# Shaping a minibinder against a bacterial Fe-S oxidoreductase

The surface our binder covers on this bacterial Fe-S oxidoreductase consists of a helix rich in leucine, phenylalanine and lysine, together with nearby strands and loops. Every structure and effect we discuss is computed by a prediction model, not measured.

The target: MTLNDNPCLTCPDTCCGIPGKFSLRLTKDEFEKFFKDCQQDLLVREENKVVMIFSKEGKGCPNLEKKGCRIYRDRPIDCRLYPYQMLPLYETKDKVKILLYIKPECVENRIFNIPENEAMTLVEDFGRKVYGNKKIIVQVFEDNFFIKLRNKIETLFIKFCQKLGIEL

The starting binder, 83 residues long and our first lead: MNLKDFDYKEIVKEYVDFGEEELGITDMTPDEIFLNFLKFIMSEDDAKKLLKAIKTEDFDELEIDIYIPTENGVKKYHVRYKR

In silico complex, binder last:
């Protein structure tokens, strides 16, 4: 494989470069290897073994250069999943459920089209690296579930702001 | 606005019902389900602080960070609340 086969170079919707579209769920090792030295350009939220990173306003991914992603060959699992996205949904003593979903517009562009079973394998690998011996349950969702979940989280934020007297 | 203006039990119930019915969450208590939702927008440590404050109302101060996605990126709000 060559860098010329990188479909991100021709994608009109370059999520890594667009502020507000960049967010990743990383293993601790992935964060240490590729993002720790540039974390000043990121919002970082660490929960146990999962490191979540987000773009700051006005910024894209710090590993994106004019010639493309400088770490493309060794991309984190969440980047290799594209156009699928994963969301760890909940964790119990014995298991973790991780949602796997795809943005419809990415499928219509036909720039990326990894098989669903390949995406599930990547999520299972992420789950084993983060959650160890727990049972990894991957649930595929193909409709507007992400929008429904996002709306519920935004409503929670609004209710807490009202409760705490934070101006909206 | 103050804490007495909201019915904590109704808010918690709403999110627990969503977790069980829409997300299929099982094997978790109502508090654990609600904690799971808080963790989408704050750290686990901050979520535990907030849940405890909501349930007991036995706190002098609350200092947490909240992360909210926007169209232009994720905004971090540093919230300080003092009784």
């Amino acid at each position: 494989m060559t860098l010329n086969d990188n479909p991100c170079l021709t994608c009109p919707d370059t999520c890594c470069g667009i502020p507000g579209k960049f967010s990743l769920r990383l293993t601790k090792d992935e964060f240490e290897k590729f993002f720790k030295d540039c974390q000043q350009d990121l919002l970082v939220r660490e929960e146990n073994k999962v490191v979540m990173i987000f773009s700051k306003e006005g910024k894209g991914c710090p590993n994106l250069e004019k010639k493309g992603c400088r770490i493309y060959r060794d991309r984190p699992i969440d980047c290799r999943l594209y156009p699928y996205q994963m969301l760890p949904l909940y964790e119990t003593k014995d298991k973790v459920k991780i949602l796997l979903y795809i943005k419809p517009e990415c499928v219509e562009n036909r720039i990326f089209n990894i098989p669903e079973n390949e995406a599930m394998t990547l999520v299972e690998d992420f789950g084993r690296k983060v959650y160890g011996n727990k049972k990894i349950i991957v649930q595929v969702f193909e409709d507007n579930f992400f929008i429904k979940l996002r709306n519920k989280i935004e409503t929670l934020f609004i209710k807490f702001c009202q409760k705490l007297g934070i101006e909206l | 606005m103050n804490l007495k203006d909201f019915d904590y039990k109704e808010i918690v119930k709403e999110y627990v019902d969503f977790g069980e019915e829409e997300l299929g969450i099982t094997d978790m208590t109502p508090d654990e389900i609600f904690l799971n939702f808080l963790k989408f927008i704050m750290s686990e440590d901050d979520a535990k602080k907030l849940l405890k404050a909501i349930k007991t109302e036995d706190f002098d101060e609350l200092e947490i960070d909240i992360y909210i996605p926007t169209e232009n990126g994720v905004k971090k709000y540093h919230v300080r609340y003092k009784r």

Each candidate is made from the current lead and compared with it. Substitutions are always in the binder.

## 1. Asn2 to Asp, Glu71 to Leu

We begin in two loops. Asn2 has no lasting target contact, and Glu71 only grazes the target's Pro19 and Gly20. The predicted effect is neutral, so the lead stays. The new residues are just as detached, which probably explains why their charges matter little.

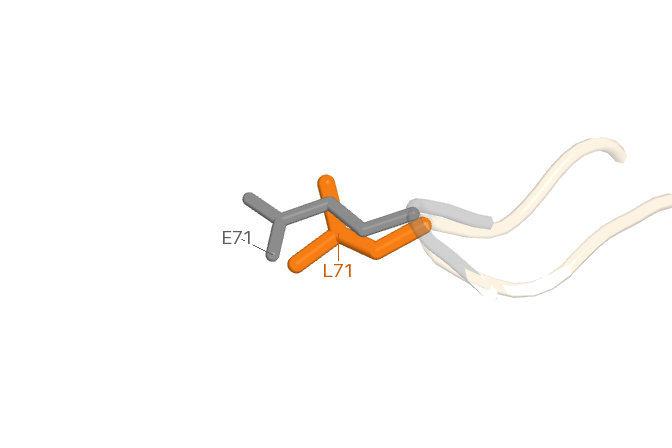
Glu71 to Leu, with no target residue near enough to draw; close-ups show old side chains in gray, new ones in orange and target residues in blue. The close-ups each come from a single predicted structure, whose polar contacts are dashed; the discussion ignores those that don't recur across predictions.

## 2. Met42 to Leu

Met42, in the loop after helix 2, brushes the target's Arg45 and Glu47. Predicted binding is about unchanged, and we keep methionine. Leucine still skims Arg45, while binder Lys39 loses its backbone hydrogen bond to that residue, apparently at little net cost.

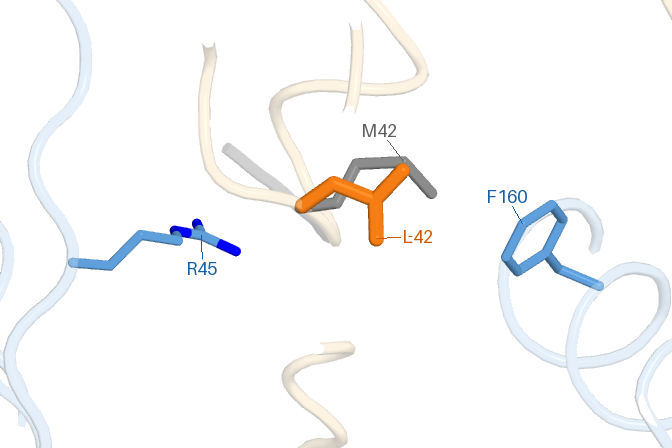
Met42 to Leu, beside target Arg45 and Phe160.

## 3. Ile68 to Tyr

Ile68, on strand 1, lightly touches the target's Phe157. The candidate is about as likely to bind, by the model, and is set aside. Tyrosine reaches both Glu154 and Phe157, but binder Tyr81 leaves the target's Leu164, so gain and loss may cancel.

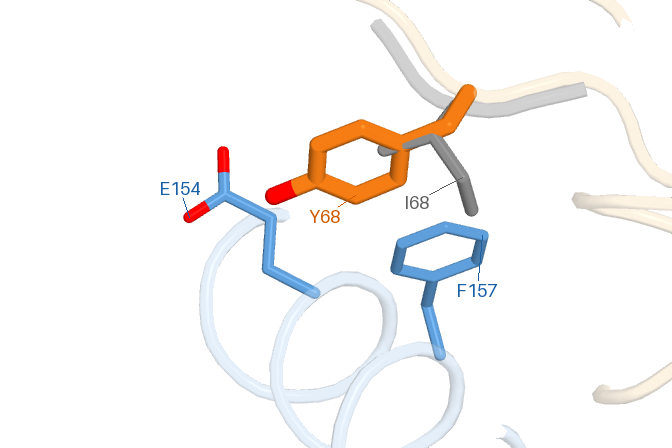
Ile68 to Tyr, with target Glu154 and Phe157.

## 4. Tyr15 to Lys, Tyr81 to Met

Tyr15, on helix 1, rests against the target's Lys152 and Leu156 and hydrogen-bonds to their backbone. Tyr81, on strand 2, meets target Leu164. This pair is expected to reduce affinity, and we drop it. The model cannot place the binder reliably. Lysine may sit badly among the target's own lysines, but either substitution could be responsible.

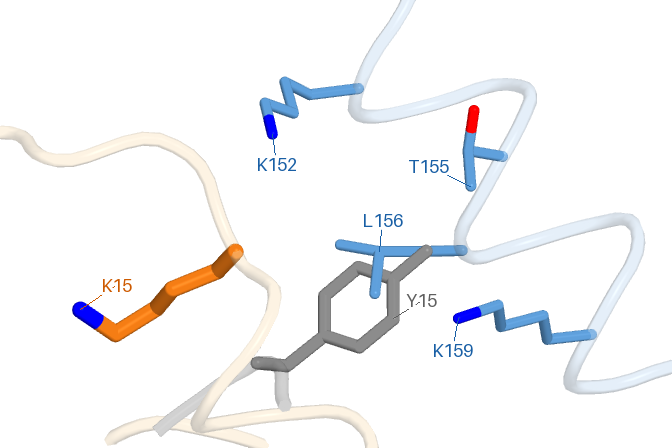
Tyr15 to Lys, near target Lys152, Thr155, Leu156 and Lys159.

## 5. Ile11 to Phe

Ile11, also on helix 1, makes only a glancing contact with the target's Lys159. The predicted effect is positive, and this becomes the current lead. Phe11 lies against the target's Phe160. The larger ring plausibly covers hydrophobic surface that isoleucine cannot reach, outweighing a few losses, including binder Ile54's contact with that same residue.

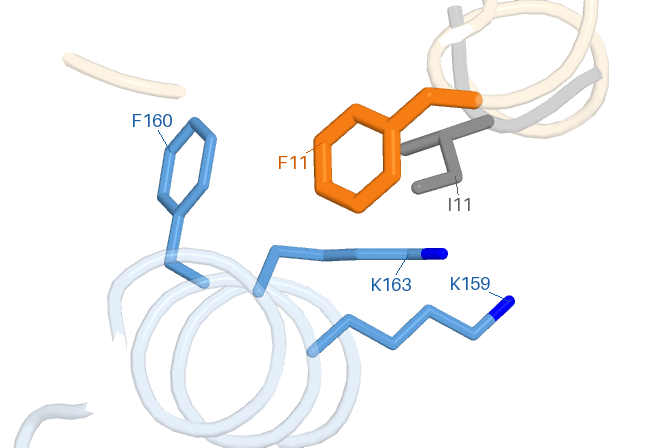
Ile11 to Phe, with target Lys159, Phe160 and Lys163.

## 6. Ile25 to Tyr, Glu44 to Ser

Ile25, in a loop, leans on the target's Tyr90, while Glu44, on helix 3, hydrogen-bonds to target Asn48. The result is a better predicted binder, and both substitutions go forward. Tyr25 stays against Tyr90, Ser44 makes a backbone hydrogen bond to the target's Glu47, and binder Phe40 and Met42 gain backbone bonds to Arg45. Aromatic packing could help, as could removing a negative charge near Glu47; we cannot separate them.

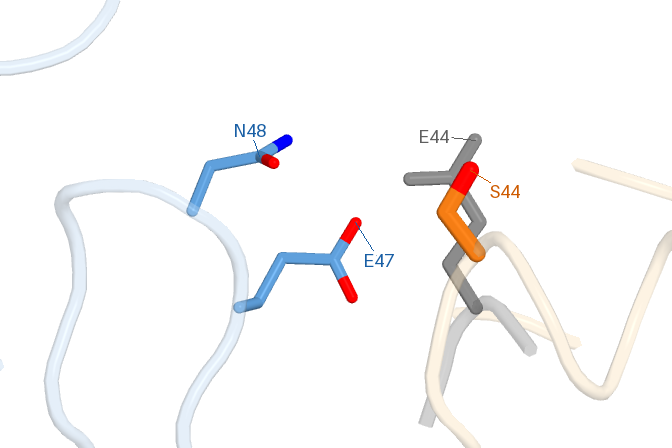
Glu44 to Ser, beside target Glu47 and Asn48.

## 7. Tyr15 to Phe, Tyr25 to His

In the current lead, Tyr15 contacts the target's Leu156 and Tyr25 its Tyr90. This candidate is far less likely to bind, by the model, so both tyrosines stay. The new rings keep those partners, though binder Glu22, Met42 and Ile68 lose contacts. Tyr15's hydroxyl or Tyr25's larger ring may matter, but the contacts hardly explain so large a drop.

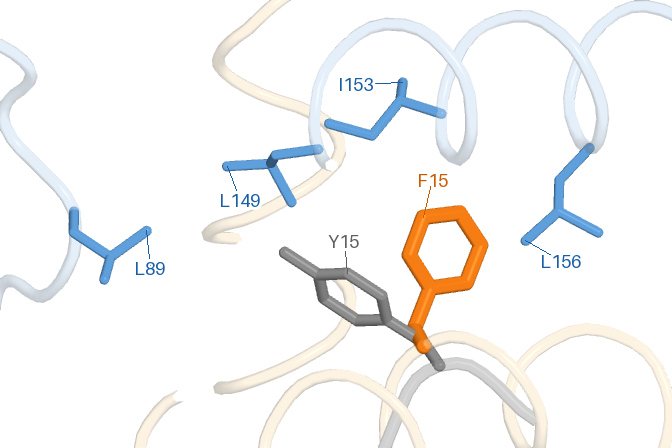
Tyr15 to Phe, among target Leu89, Leu149, Ile153 and Leu156.

## 8. Leu3 to Asp, Leu50 to His

Leu3, in the opening loop, grazes the target's Leu164, and Leu50, on helix 3, presses against its Phe160. The predicted effect is strongly negative, and the lead stands. No dependable binding arrangement emerges. Both substitutions put polar groups beside hydrophobic surface, a likely cost that we cannot assign to either alone.

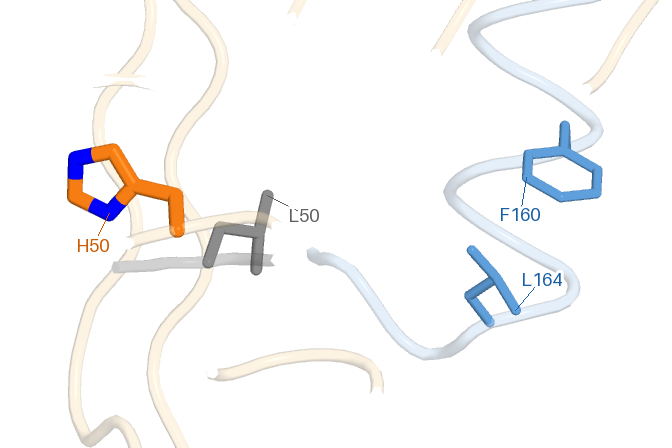
Leu50 to His, with target Phe160 and Leu164.

## 9. Leu23 to Phe

Leu23, on helix 1, nestles among the target's Leu89, Phe141 and Phe145, with a backbone hydrogen bond to Lys97. Phenylalanine makes a poorer predicted binder and is not kept. The ring adds Tyr90 and Leu149 but leaves Phe141, and the backbone bond shifts to Tyr90. Binder Phe18 and Glu22 also lose contacts, suggesting that the extra bulk disturbs the fit.

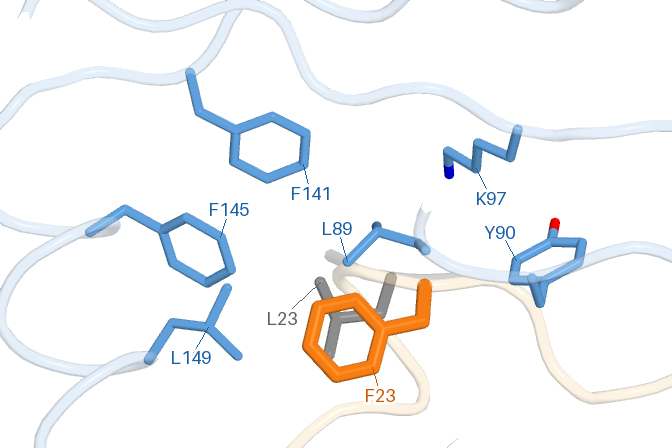
Leu23 to Phe, among target Leu89, Tyr90, Lys97, Phe141, Phe145 and Leu149.

## 10. Glu14 to Asp, Val74 to Pro

Glu14, on helix 1, forms salt bridges with the target's Lys152 and Lys159 and touches Leu156. Val74, on strand 2, covers target Leu43 and Phe54. The pair is expected to reduce affinity, so we discard it. Asp14 keeps only the Lys152 bridge, and Pro74 only Phe54. Aspartate may be too short to span both lysines, and proline may distort the strand.

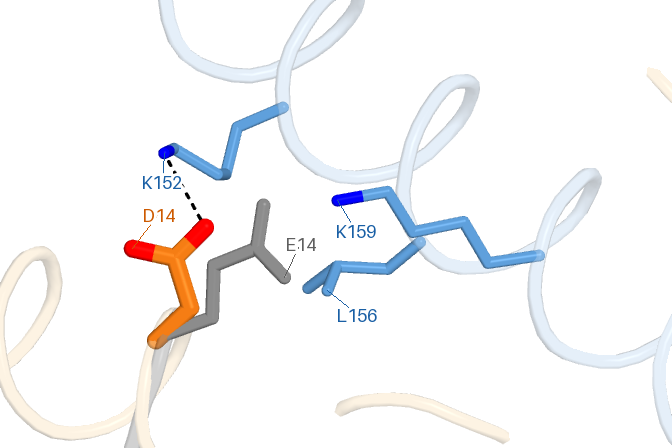
Glu14 to Asp, with target Lys152, Leu156 and Lys159.

## 11. Phe18 to Ile, Met42 to Phe

Phe18, on helix 1, spreads across the target's Phe145, Lys148, Leu149 and Lys152. Met42 makes a backbone hydrogen bond to target Arg45. We get a much poorer predicted binder, with no trustworthy placement, and the lead is unchanged. Isoleucine probably cannot cover what the ring does, although added bulk at position 42 could also be the cause.

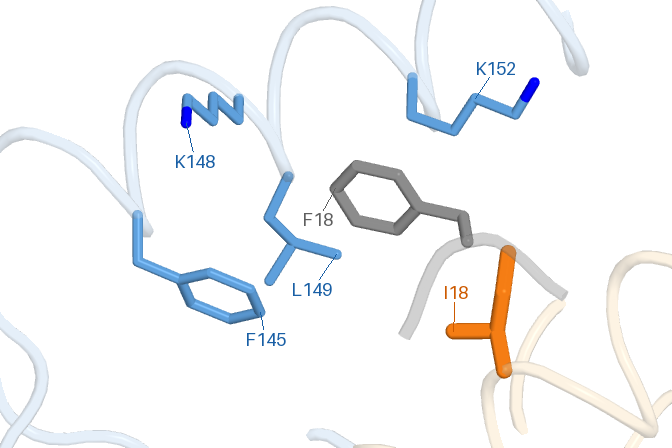
Phe18 to Ile, laid onto the earlier design's pose beside target Phe145, Lys148, Leu149 and Lys152.

## 12. Tyr67 to Phe, Tyr77 to His

Tyr67, on strand 1, lies against the target's Leu43 and Arg45, and Tyr77, on strand 2, against its Leu168. This candidate is more likely to bind, by the model, and takes over as lead. Phe67 contacts Val44, Arg45 and Phe54, while His77 hydrogen-bonds to the backbone of Glu167. A less polar ring may suit that largely hydrophobic patch, or the new bond may supply the gain.

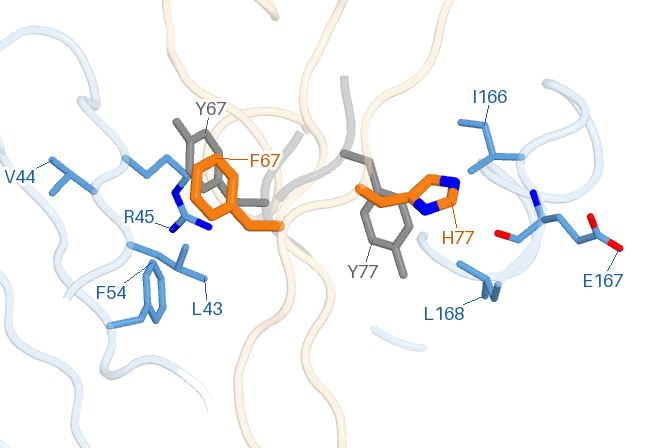
Tyr67 to Phe and Tyr77 to His, with target Leu43, Val44, Arg45, Phe54, Ile166, Glu167 and Leu168.

## 13. Met42 to Leu

We revisit this substitution in the current lead, where Met42 just brushes the target's Arg45 and Phe160. The predicted effect is strongly negative, so methionine remains. Leucine still grazes Arg45. Binder Phe6, Glu14 and Phe37 lose contacts with the target's helix, while Tyr15 gains some. These shifts do not readily explain the drop, but the contrast with candidate 2 suggests that the surrounding sequence matters.

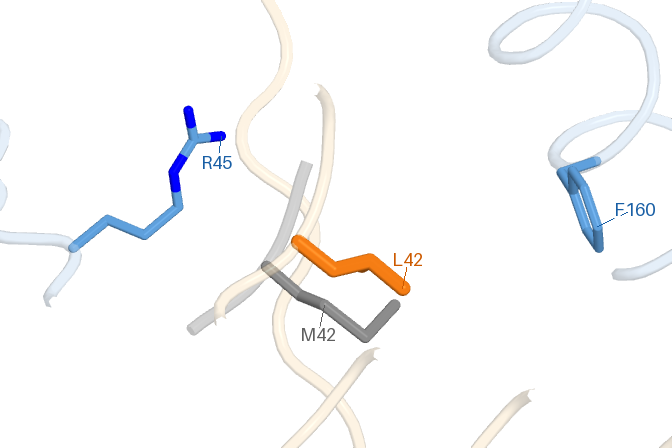
Met42 to Leu, near target Arg45 and Phe160.

## 14. Glu14 to Phe, Phe67 to Leu

Glu14 bridges the target's Lys152 and Lys159, and Phe67 covers its Val44, Arg45 and Phe54. Replacing both is expected to reduce affinity sharply, and neither substitution is kept. The binder's position becomes uncertain. Phenylalanine cannot form salt bridges and leucine offers less surface, so either loss could contribute.

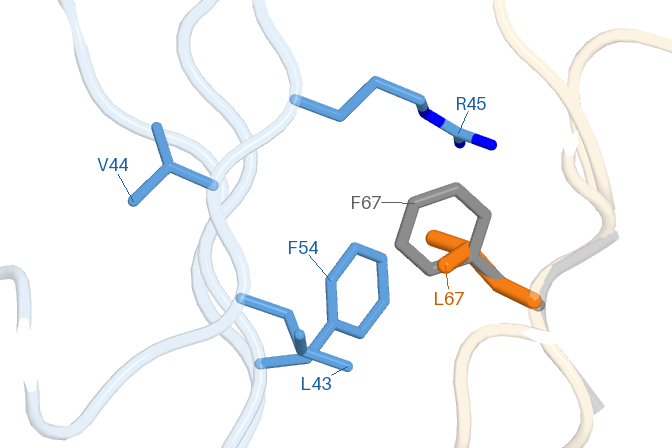
Phe67 to Leu, with target Leu43, Val44, Arg45 and Phe54.

## 15. Leu23 to Phe

Leu23 now contacts the target's Leu89 and Phe145. The candidate is less likely to bind, by the model, and leucine stays. The ring adds Phe141 and Leu149, while binder Ile68 loses the target's Leu168. As in candidate 9, extra local contacts come with losses elsewhere, suggesting that leucine is the better size.

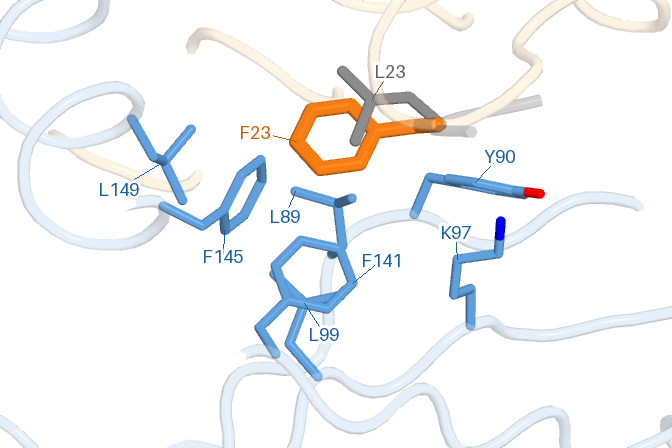
Leu23 to Phe, surrounded by target residues including Leu89, Phe141, Phe145 and Leu149.

## 16. Asn72 to Lys, Tyr81 to Phe

Asn72, in the loop between the strands, skims the target's Gly20 and Glu57. Tyr81 hydrogen-bonds to the backbone of target Leu164. Together the substitutions are expected to enhance affinity, and both are adopted. Lys72 forms a salt bridge with Glu57, and Phe81 settles against Leu164 and Ile166. Complementary charge and hydrophobic packing are both plausible reasons.

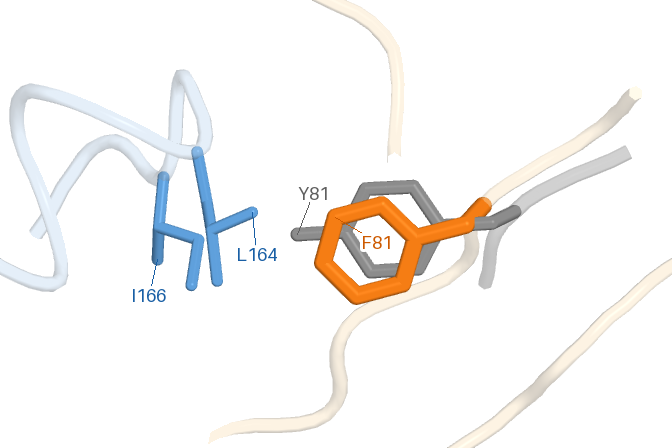
Tyr81 to Phe, with target Leu164 and Ile166.

## What this target wants

Candidate 16 is the best overall, a far better predicted binder than the start, with a confidently modelled interface. It carries Phe11, Tyr25, Ser44, Phe67, Lys72, His77 and Phe81.

Its sequence: MNLKDFDYKEFVKEYVDFGEEELGYTDMTPDEIFLNFLKFIMSSDDAKKLLKAIKTEDFDELEIDIFIPTEKGVKKHHVRFKR

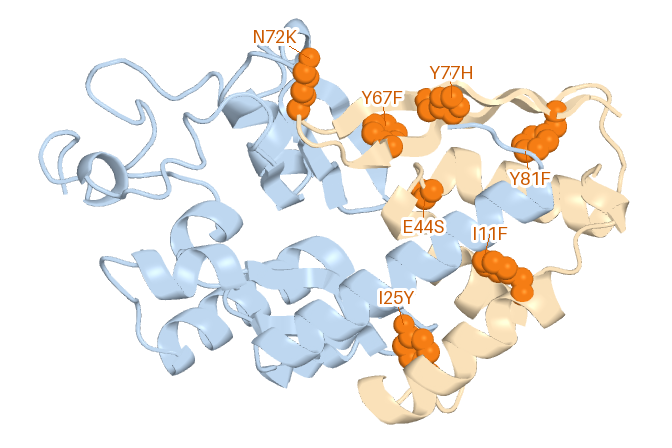
The final complex, with the target in pale blue, the binder in pale orange and side chains that differ from the start as orange spheres.

The predictions favor broad hydrophobic coverage of the target's helix from Phe145 to Leu164. The binder supplies rings at positions 11, 15, 18, 34, 37, 40 and 81, and aliphatic side chains at 23, 38, 41 and 50. Phe11, reaching the target's Phe160, is the one gain shown in isolation.

Around that core, they favor binder Glu14 between the target's Lys152 and Lys159, Lys72 opposite Glu57, Tyr25 against Tyr90 and Phe67 against Phe54. Small, polar Ser44 and His77 hydrogen-bond to the target's backbone. Support for all of these comes from paired substitutions.

The predictions argue against phenylalanine at binder position 23 and, in the later design, leucine at 42. Less certainly, they discourage polar residues at 3 and 50, smaller side chains at 18 and 67, and replacing Glu14, Tyr15, Tyr25 or Val74. Added contacts alone are a poor guide to predicted binding.